Antibody Fv variants against a Turicibacter bS18 acetyltransferase

The target is [ribosomal protein bS18]-alanine N-acetyltransferase from Turicibacter.

Target sequence: MMIRKMKESDISVLNQIHEELFHQSFNFVDYAAEKMFHYGIVLEDKGEILGYLVGQLVFEMGDLFYIAVNPTKRGNGYGLKLMDKFISDAKCLLAETISLEVRVSNQPAISLYEKCGFLRASVRKNYYSDGEDALLMVYYFNT

Starting Fv, numbered sequentially along each chain: VH: QVQLVQSGAEVKKPGASVKVSCKAFGYSFTFHFIHWVRQAPGQGLEWVGWIFPYNGITNYAQKFQGRVTMTRDTSISTAYMELSRLRSDDTAVYYCARLSDYQLGLGIWGQGTMVTVSS VL: DIQMTQSPSSVSASVGDRVTIACRASESLKYGVNWYQQRPGKAPQLLIYASSKLQSGVPSRFSGSGSGTDFTLTINSLQPEDFATYYCQQLRSHSGTFGGGTKLEIK

The predicted pose of the binder on its target:
């Protein structure tokens, strides 16, 4: 079991997982490239992708866009492993914060983020297309 | 192909507000910061701030805090900058801009919007 | 707040000349400086980022150097299209201060 950078060869599987979980498309091409701003990692075991994380790191700011665990593999701490890697890499790149939005109803994700040290910052009313509020959460690096 | 197109020139009286638009073409608008930079006639460039369209979070230069509001509408790939309580020294060309791909510089610029504040 | 002091404010030069423009920051810059060219009536164009890295499509006669607080833009063998105003900039998440500009005029 290892966490590694996204590769172009992952994109087909990543598209499948993303569409199943989020019911929308996402362009993984920039995240599979070795570029400074686009952050993309996968959790892999024996050639099988168990989950992924995409975000960005621009100057002092990190943003988490998506974290996903293959639905058949949930409950094994894989989300935490991906989050820990992202936070560690962001620290090495001298980030000051990481920000994210999450549905206020998504208690499992909120619990994961709080376990990682994210703090609740604000609520954005009617943020999602179905009218659900988003919770803005922020991780602060104390350097 | 990657392009930022701004709204037309505006003439305003002191005390009014102005809202400038910046429509993005040819890239994924949601995931790229939009910066705003202004330039008074015969003067240098002045950074106003940015908005991140993904979550709508903003950061403003201290000089504009309390008078500027940046917003976006991701459904039409458009960013907005509103400046309130206009003064004659707010007369300037207002540019939107974004970072070049994988670079730490503003390589993509709108054509500019002239805002004239006169009594 | 980071201040950017650019010198000279203007320079007169001839085609073929070598021109050097200086930029000084009030504190050491983590991400270096950006350099922009602005022709009259046009939006600025990025020339140099991260102090010394040439933007795609920029002629090799442009170069940038410097570190810490002191940075330079050099134009070797000046061409007619190079007569414009040049700006340095520090850019980070919290600010994006420009220098005052250097107007390069034909002698």
């Amino acid at each position: 079991m290892m966490i590694r950078k996204m590769k172009e060869s992952d994109i087909s599987v990543l598209n499948q997982i993303h569409e199943e979980l989020f019911h929308q498309s996402f362009n993984f091409v920039d995240y599979a490239a070795e570029k400074m701003f686009h952050y993309g990692i996968v959790l892999e075991d024996k050639g099988e992708i168990l989950g992924y994380l995409v975000g960005q790191l621009v100057f002092e700011m990190g943003d988490l866009f998506y974290i996903a665990v293959n639905p058949t593999k949930r409950g094994n701490g894989y989300g935490l492993k991906l989050m820990d890697k992202f936070i560690s890499d962001a620290k090495c790149l001298l980030a000051e914060t990481i920000s994210l939005e999450v549905r206020v109803s998504n208690q499992p994700a909120i619990s994961l983020y709080e376990k990682c040290g994210f703090l609740r910052a604000s609520v954005r009313k009617n943020y999602y297309s179905d009218g659900e509020d988003a919770l803005l959460m922020v991780y602060y690096f104390n350097t | 192909q990657v392009q930022l197109v701004q709204s037309g020139a505006e003439v305003k009286k002191p005390g009014a507000s102005v809202k400038v638009s910046c429509k993005a073409f040819g890239y994924s608008f949601t995931f790229h910061f939009i910066h705003w930079v202004r330039q008074a006639p015969g003067q240098g460039l002045e950074w106003v701030g940015w908005i991140f369209p993904y979550n709508g979070i903003t950061n403003y230069a201290q000089k504009f805090q309390g008078r500027v509001t940046m917003t976006r509408d991701t459904s039409i790939s458009t960013a907005y900058m509103e400046l309130s309580r206009l003064r004659s020294d707010d007369t300037a060309v207002y540019y939107c801009a974004r970072l070049s791909d994988y670079q730490l510089g503003l390589g993509i610029w709108g054509q500019g919007t002239m805002v004239t504040v006169s009594s | 707040d980071i201040q950017m002091t650019q010198s000279p404010s203007s320079v007169s030069a001839s085609v073929g000349d070598r021109v050097t423009i200086a930029c000084r920051a009030s504190e050491s810059l983590k991400y270096g400086v950006n350099w922009y060219q602005q022709r009259p009536g046009k939006a600025p164009q990025l020339l140099i980022y991260a102090s010394s890295k040439l933007q795609s499509g920029v002629p090799s006669r442009f170069s940038g150097s410097g570190s810490g607080t002191d940075f330079t833009l050099t134009i070797n063998s000046l061409q007619p299209e190079d007569f414009a105003t040049y700006y340095c900039q520090q850019l980070r998440s919290h600010s994006g201060t420009f220098g005052g500009g250097t107007k390069l005029e034909i002698k």

All structures and binding outcomes here come from computational prediction, and none has been measured.

The first design changes light Lys30 to Glu in CDR-L1 and gives a predicted loss. The lysine rests against target Leu94 and hydrogen bonds to its backbone, whereas the glutamate variant cannot be placed reliably. Glutamate cannot donate that bond and may be repelled by nearby acidic target residues, though there is no dependable structure to confirm this. Lys30 stays.

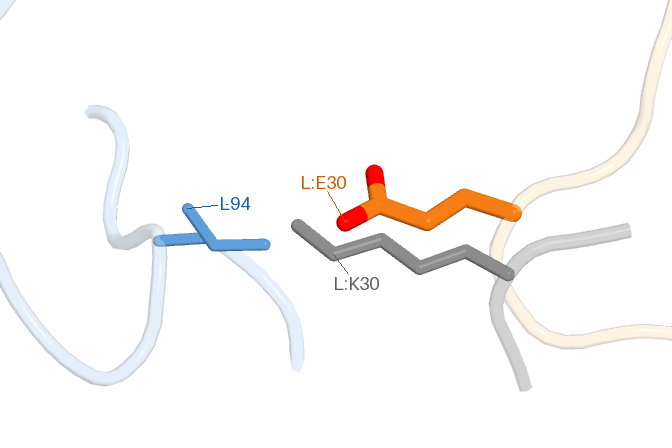
Light Lys30 to Glu beside target Leu94, with the old side chain in gray, the new one in orange and the target in blue. Throughout, dashed lines are the polar contacts of just the one model drawn; the text counts only contacts that most of the models share.

Heavy Tyr102 to Asp, in CDR-H3, brings a predicted gain over the starting design. Tyrosine lies against target Lys35. Aspartate keeps that contact, reaches target Met36 and hydrogen bonds to its backbone. The added bond, together with a negative charge near the lysine, probably suits this loop better than an aromatic ring does. The edit is carried forward.

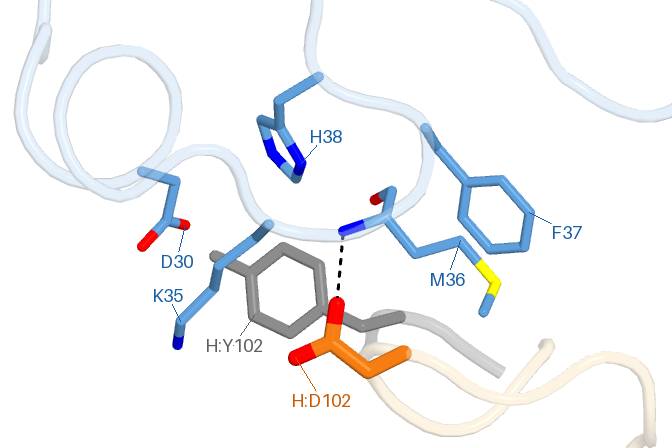
Heavy Tyr102 to Asp, with target Lys35, Met36, Phe37 and His38.

In CDR-H2, heavy Tyr54 to Phe is a predicted loss against the best design so far. Both rings sit on target Phe65, and both residues bond to target Tyr127 through their own backbone, so these contacts do not explain the difference. In the starting design the tyrosine also bonds to the Phe65 backbone, which hints at a use for its hydroxyl. Tyr54 is kept.

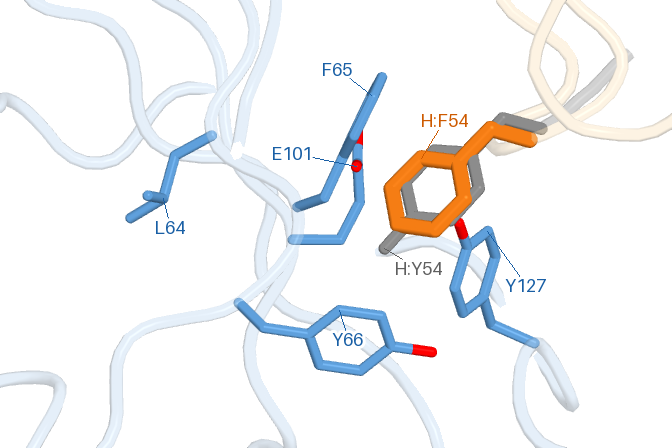
Heavy Tyr54 to Phe, with target Phe65, Glu101 and Tyr127.

Changing heavy Phe31 to Asn in CDR-H1 produces a large predicted loss. Phenylalanine packs against target Phe26 and Phe65, while asparagine instead hydrogen bonds to target Asp30 and, through its backbone, to target His38. Its CDR-H1 neighbors pick up contacts, but CDR-H2 suffers: heavy Phe52 leaves target Asp63, and heavy Tyr54 and Asn55 lose their bonds to target Tyr127 and Glu101, respectively. The aromatic cluster seems to hold both loops in position in a way the new polar contacts cannot. The edit is dropped.

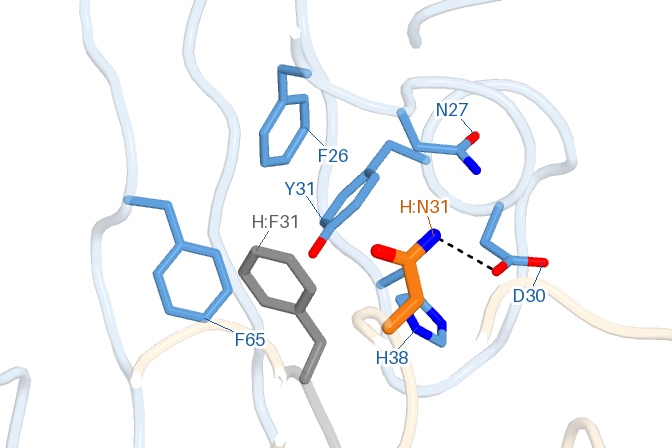
Heavy Phe31 to Asn, with target Phe26, Asp30, His38 and Phe65.

The next design takes light Arg92 to Ile in CDR-L3, and the predicted loss is large. Arginine leans on target Glu60, but isoleucine only grazes target Phe59 and Glu60, and the hydrogen bond from light His94 to target Glu96 disappears. A branched hydrophobic residue may sit poorly beside this acidic patch and disturb the rest of the binder loop. The edit is not kept.

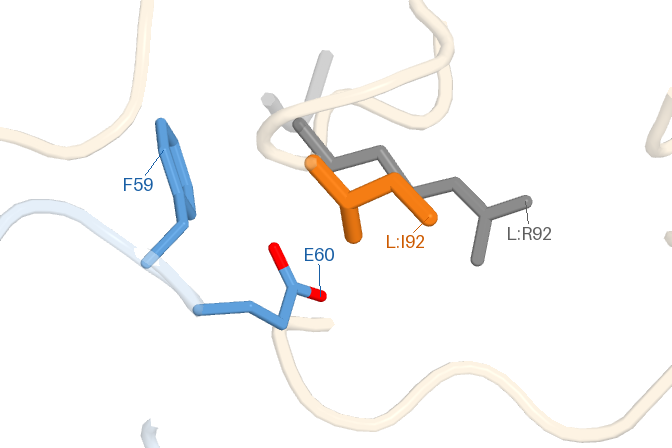
Light Arg92 to Ile, with target Phe59 and Glu60.

A predicted loss follows from changing heavy Phe52 to Tyr in CDR-H2. Phenylalanine lies across target Gln56, Asp63 and Phe65, all on strands. Tyrosine still touches Asp63 and forms a hydrogen bond to Gln56, but no longer packs against Gln56 or Phe65. Making room for the hydroxyl appears to cost more in fit than the bond returns, so Phe52 remains.

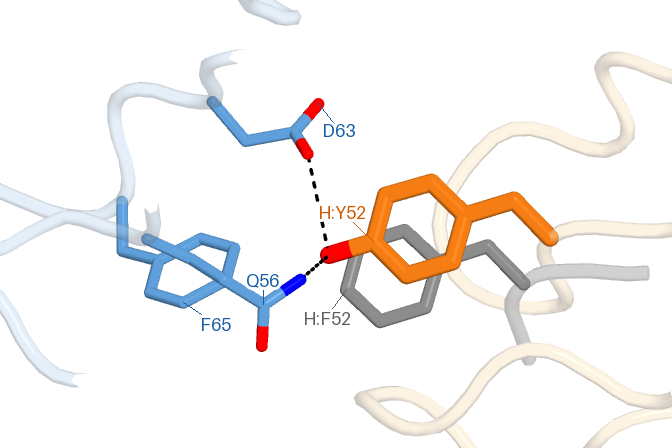
Heavy Phe52 to Tyr, with target Gln56, Asp63 and Phe65.

Heavy Tyr54 to Val, in the same loop, comes out as a predicted loss. The backbone bond to target Tyr127 survives, but the contact with target Phe65 is gone, presumably because valine is too short. Since phenylalanine also falls behind here, the position seems to prefer the whole tyrosine, ring and hydroxyl together. The best design so far is unchanged.

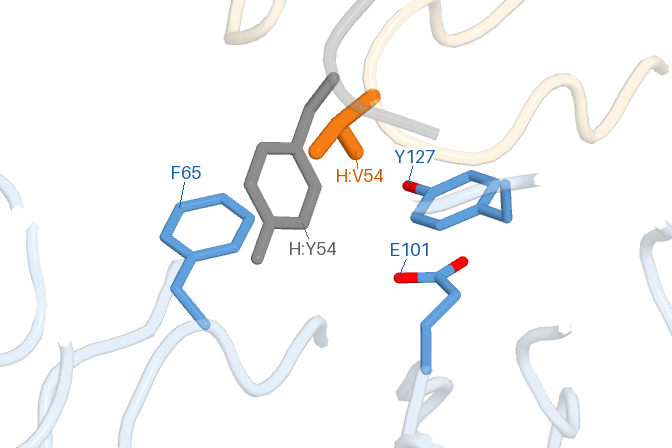
Heavy Tyr54 to Val, with target Phe65, Glu101 and Tyr127.

Further along CDR-H2, heavy Ile57 to Arg yields a predicted gain. Isoleucine touches target Leu136. Arginine trades this for a salt bridge with target Asp63 and a hydrogen bond to target Ser99, and it lies against target Arg124 despite their shared positive charge. Elsewhere, heavy Phe33 meets target Met61 and light Tyr31 bonds to the backbone of target Phe59, while heavy Leu104 leaves target Met36. Reaching polar partners on the strands plausibly outweighs the repulsion. Arg57 joins Asp102 in the heavy chain of the best design so far.

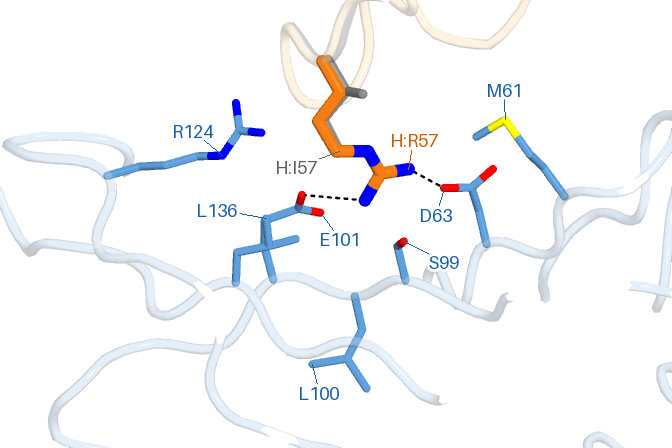
Heavy Ile57 to Arg, with target Asp63, Ser99, Arg124 and Leu136.

With light His94 to Arg in CDR-L3, predicted binding is about the same. Histidine hydrogen bonds to target Glu96. Arginine makes a salt bridge there and adds a bond from its backbone to target Glu60, but light Tyr31 stops packing against Glu60. These changes may cancel, and a salt bridge often adds little over an existing hydrogen bond when water competes for the charges. His94 stays.

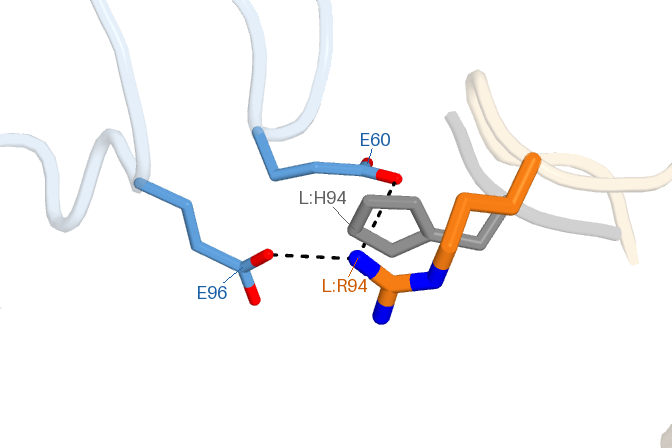
Light His94 to Arg, with target Glu60 and Glu96.

Next door, light Ser93 to Thr leaves the prediction essentially level. Serine bonds to target Glu60 through both its backbone and its side chain, and touches target Met61. Threonine preserves all this, packs against Glu60 and also bonds to that residue's backbone. Around it, light Lys30 moves from target Leu94 to a salt bridge with Glu60, heavy Leu104 regains target Met36, and heavy Leu99 loses target Phe59. The hydroxyl common to both residues may be what matters. Ser93 is retained.

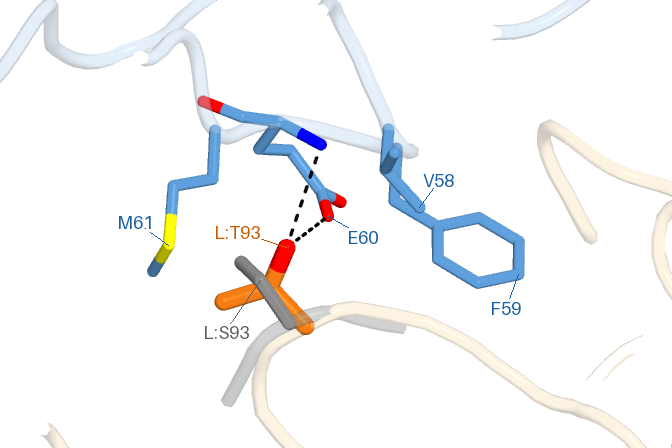
Light Ser93 to Thr, with target Val58, Phe59, Glu60 and Met61.

Shortening light Leu91 to Val in CDR-L3 causes a large predicted loss. Either side chain touches target Phe59, so the local contact does not account for the result. Light Lys30 gains a salt bridge with target Glu96 and light Ser93 settles against target Glu60. However, light His94 loses its bond to Glu96, heavy Tyr54 its bond to the target Phe65 backbone, and heavy Asp102 its contact with target Lys35. One reading is that the Fv shifts to keep the shorter residue on Phe59, straining both chains' contacts. Leu91 remains.

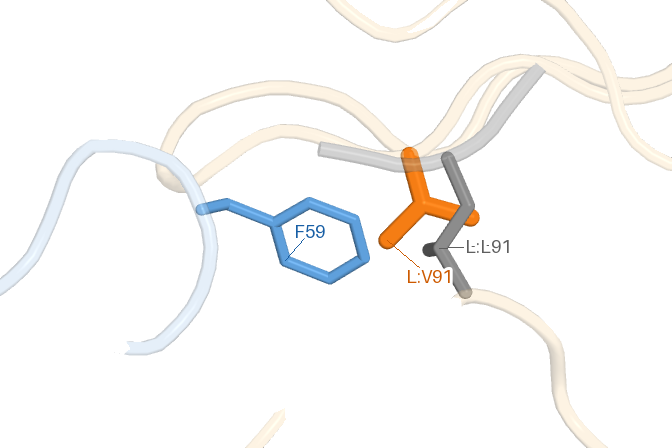
Light Leu91 to Val, with target Phe59.

For light Arg92 to Ser, also in CDR-L3, the result is a predicted gain. In the best design so far the arginine only brushes target Phe59 and Glu60, and serine does the same. Heavy Leu104 picks up target Met36, while heavy Arg57 loses its salt bridge with target Asp63 and light Lys30 lets go of target Leu94. These contacts offer no clear reason for the gain. Given the isoleucine result, a small polar residue may simply let the loop settle more easily. Ser92 is carried forward.

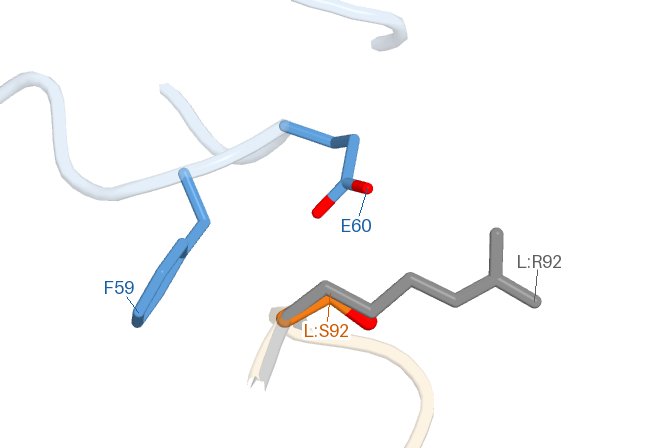
Light Arg92 to Ser, with target Phe59 and Glu60.

In CDR-L1, light Tyr31 to Val leads to a large predicted loss. Tyrosine covers target Phe59 and Glu60 and hydrogen bonds to the Glu60 backbone. Valine keeps only the Phe59 contact, and the return of the salt bridge between heavy Arg57 and target Asp63 does not make up the difference. Holding this target loop likely takes the reach and hydroxyl of tyrosine. The edit is dropped.

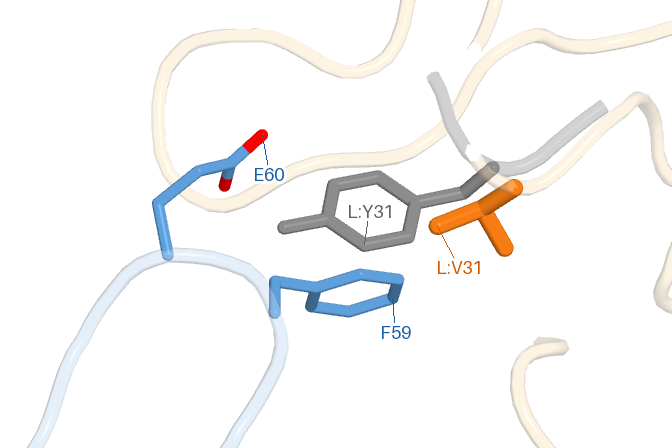
Light Tyr31 to Val, with target Phe59 and Glu60.

Heavy Phe31 to Tyr, in CDR-H1, makes no appreciable difference to predicted binding. Both rings pack against target Phe26 and Phe65. Set beside the asparagine design, this suggests that the aromatic ring does the work and that a hydroxyl is tolerated without helping. Phe31 stays.

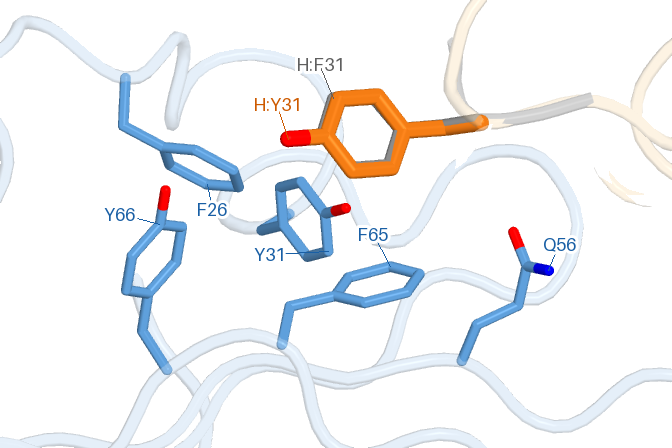
Heavy Phe31 to Tyr, with target Phe26, Gln56, Phe65 and Tyr66.

The best design overall combines heavy Tyr102 to Asp, heavy Ile57 to Arg and light Arg92 to Ser. It shows a large predicted gain over the start, and its interface is modelled with confidence.

Final sequence: VH: QVQLVQSGAEVKKPGASVKVSCKAFGYSFTFHFIHWVRQAPGQGLEWVGWIFPYNGRTNYAQKFQGRVTMTRDTSISTAYMELSRLRSDDTAVYYCARLSDDQLGLGIWGQGTMVTVSS VL: DIQMTQSPSSVSASVGDRVTIACRASESLKYGVNWYQQRPGKAPQLLIYASSKLQSGVPSRFSGSGSGTDFTLTINSLQPEDFATYYCQQLSSHSGTFGGGTKLEIK

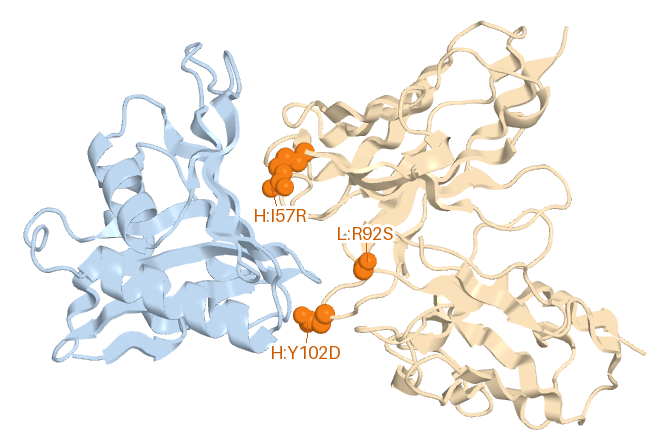
The whole final complex, with the target in pale blue, the binder in pale orange and the side chains that differ from the start as orange spheres.

The predictions favor a binder that covers two hydrophobic areas of this target. Around target Phe26 and Phe65, they favor an aromatic ring at heavy position 31, phenylalanine at heavy 52 and tyrosine at heavy 54. Around target Phe59, they favor tyrosine at light 31 and leucine at light 91. Heavy Leu99 and Leu104 also cover target Phe37 and Phe59, and heavy Phe33 and Trp50 cover target Met61, although no edit tests these positions.

Beside that packing, the favored residues are polar: aspartate at heavy 102 by target Lys35 and Met36, arginine at heavy 57 reaching target Ser99, and a small serine at light 92. Target Glu60 is served about equally by serine or threonine at light 93, and target Glu96 by histidine or arginine at light 94. The predictions argue against shrinking the main packing residues, placing an acid at light 30 or putting a branched hydrophobic residue at light 92. They also disfavor giving up aromatic packing on target Phe65 in exchange for new hydrogen bonds.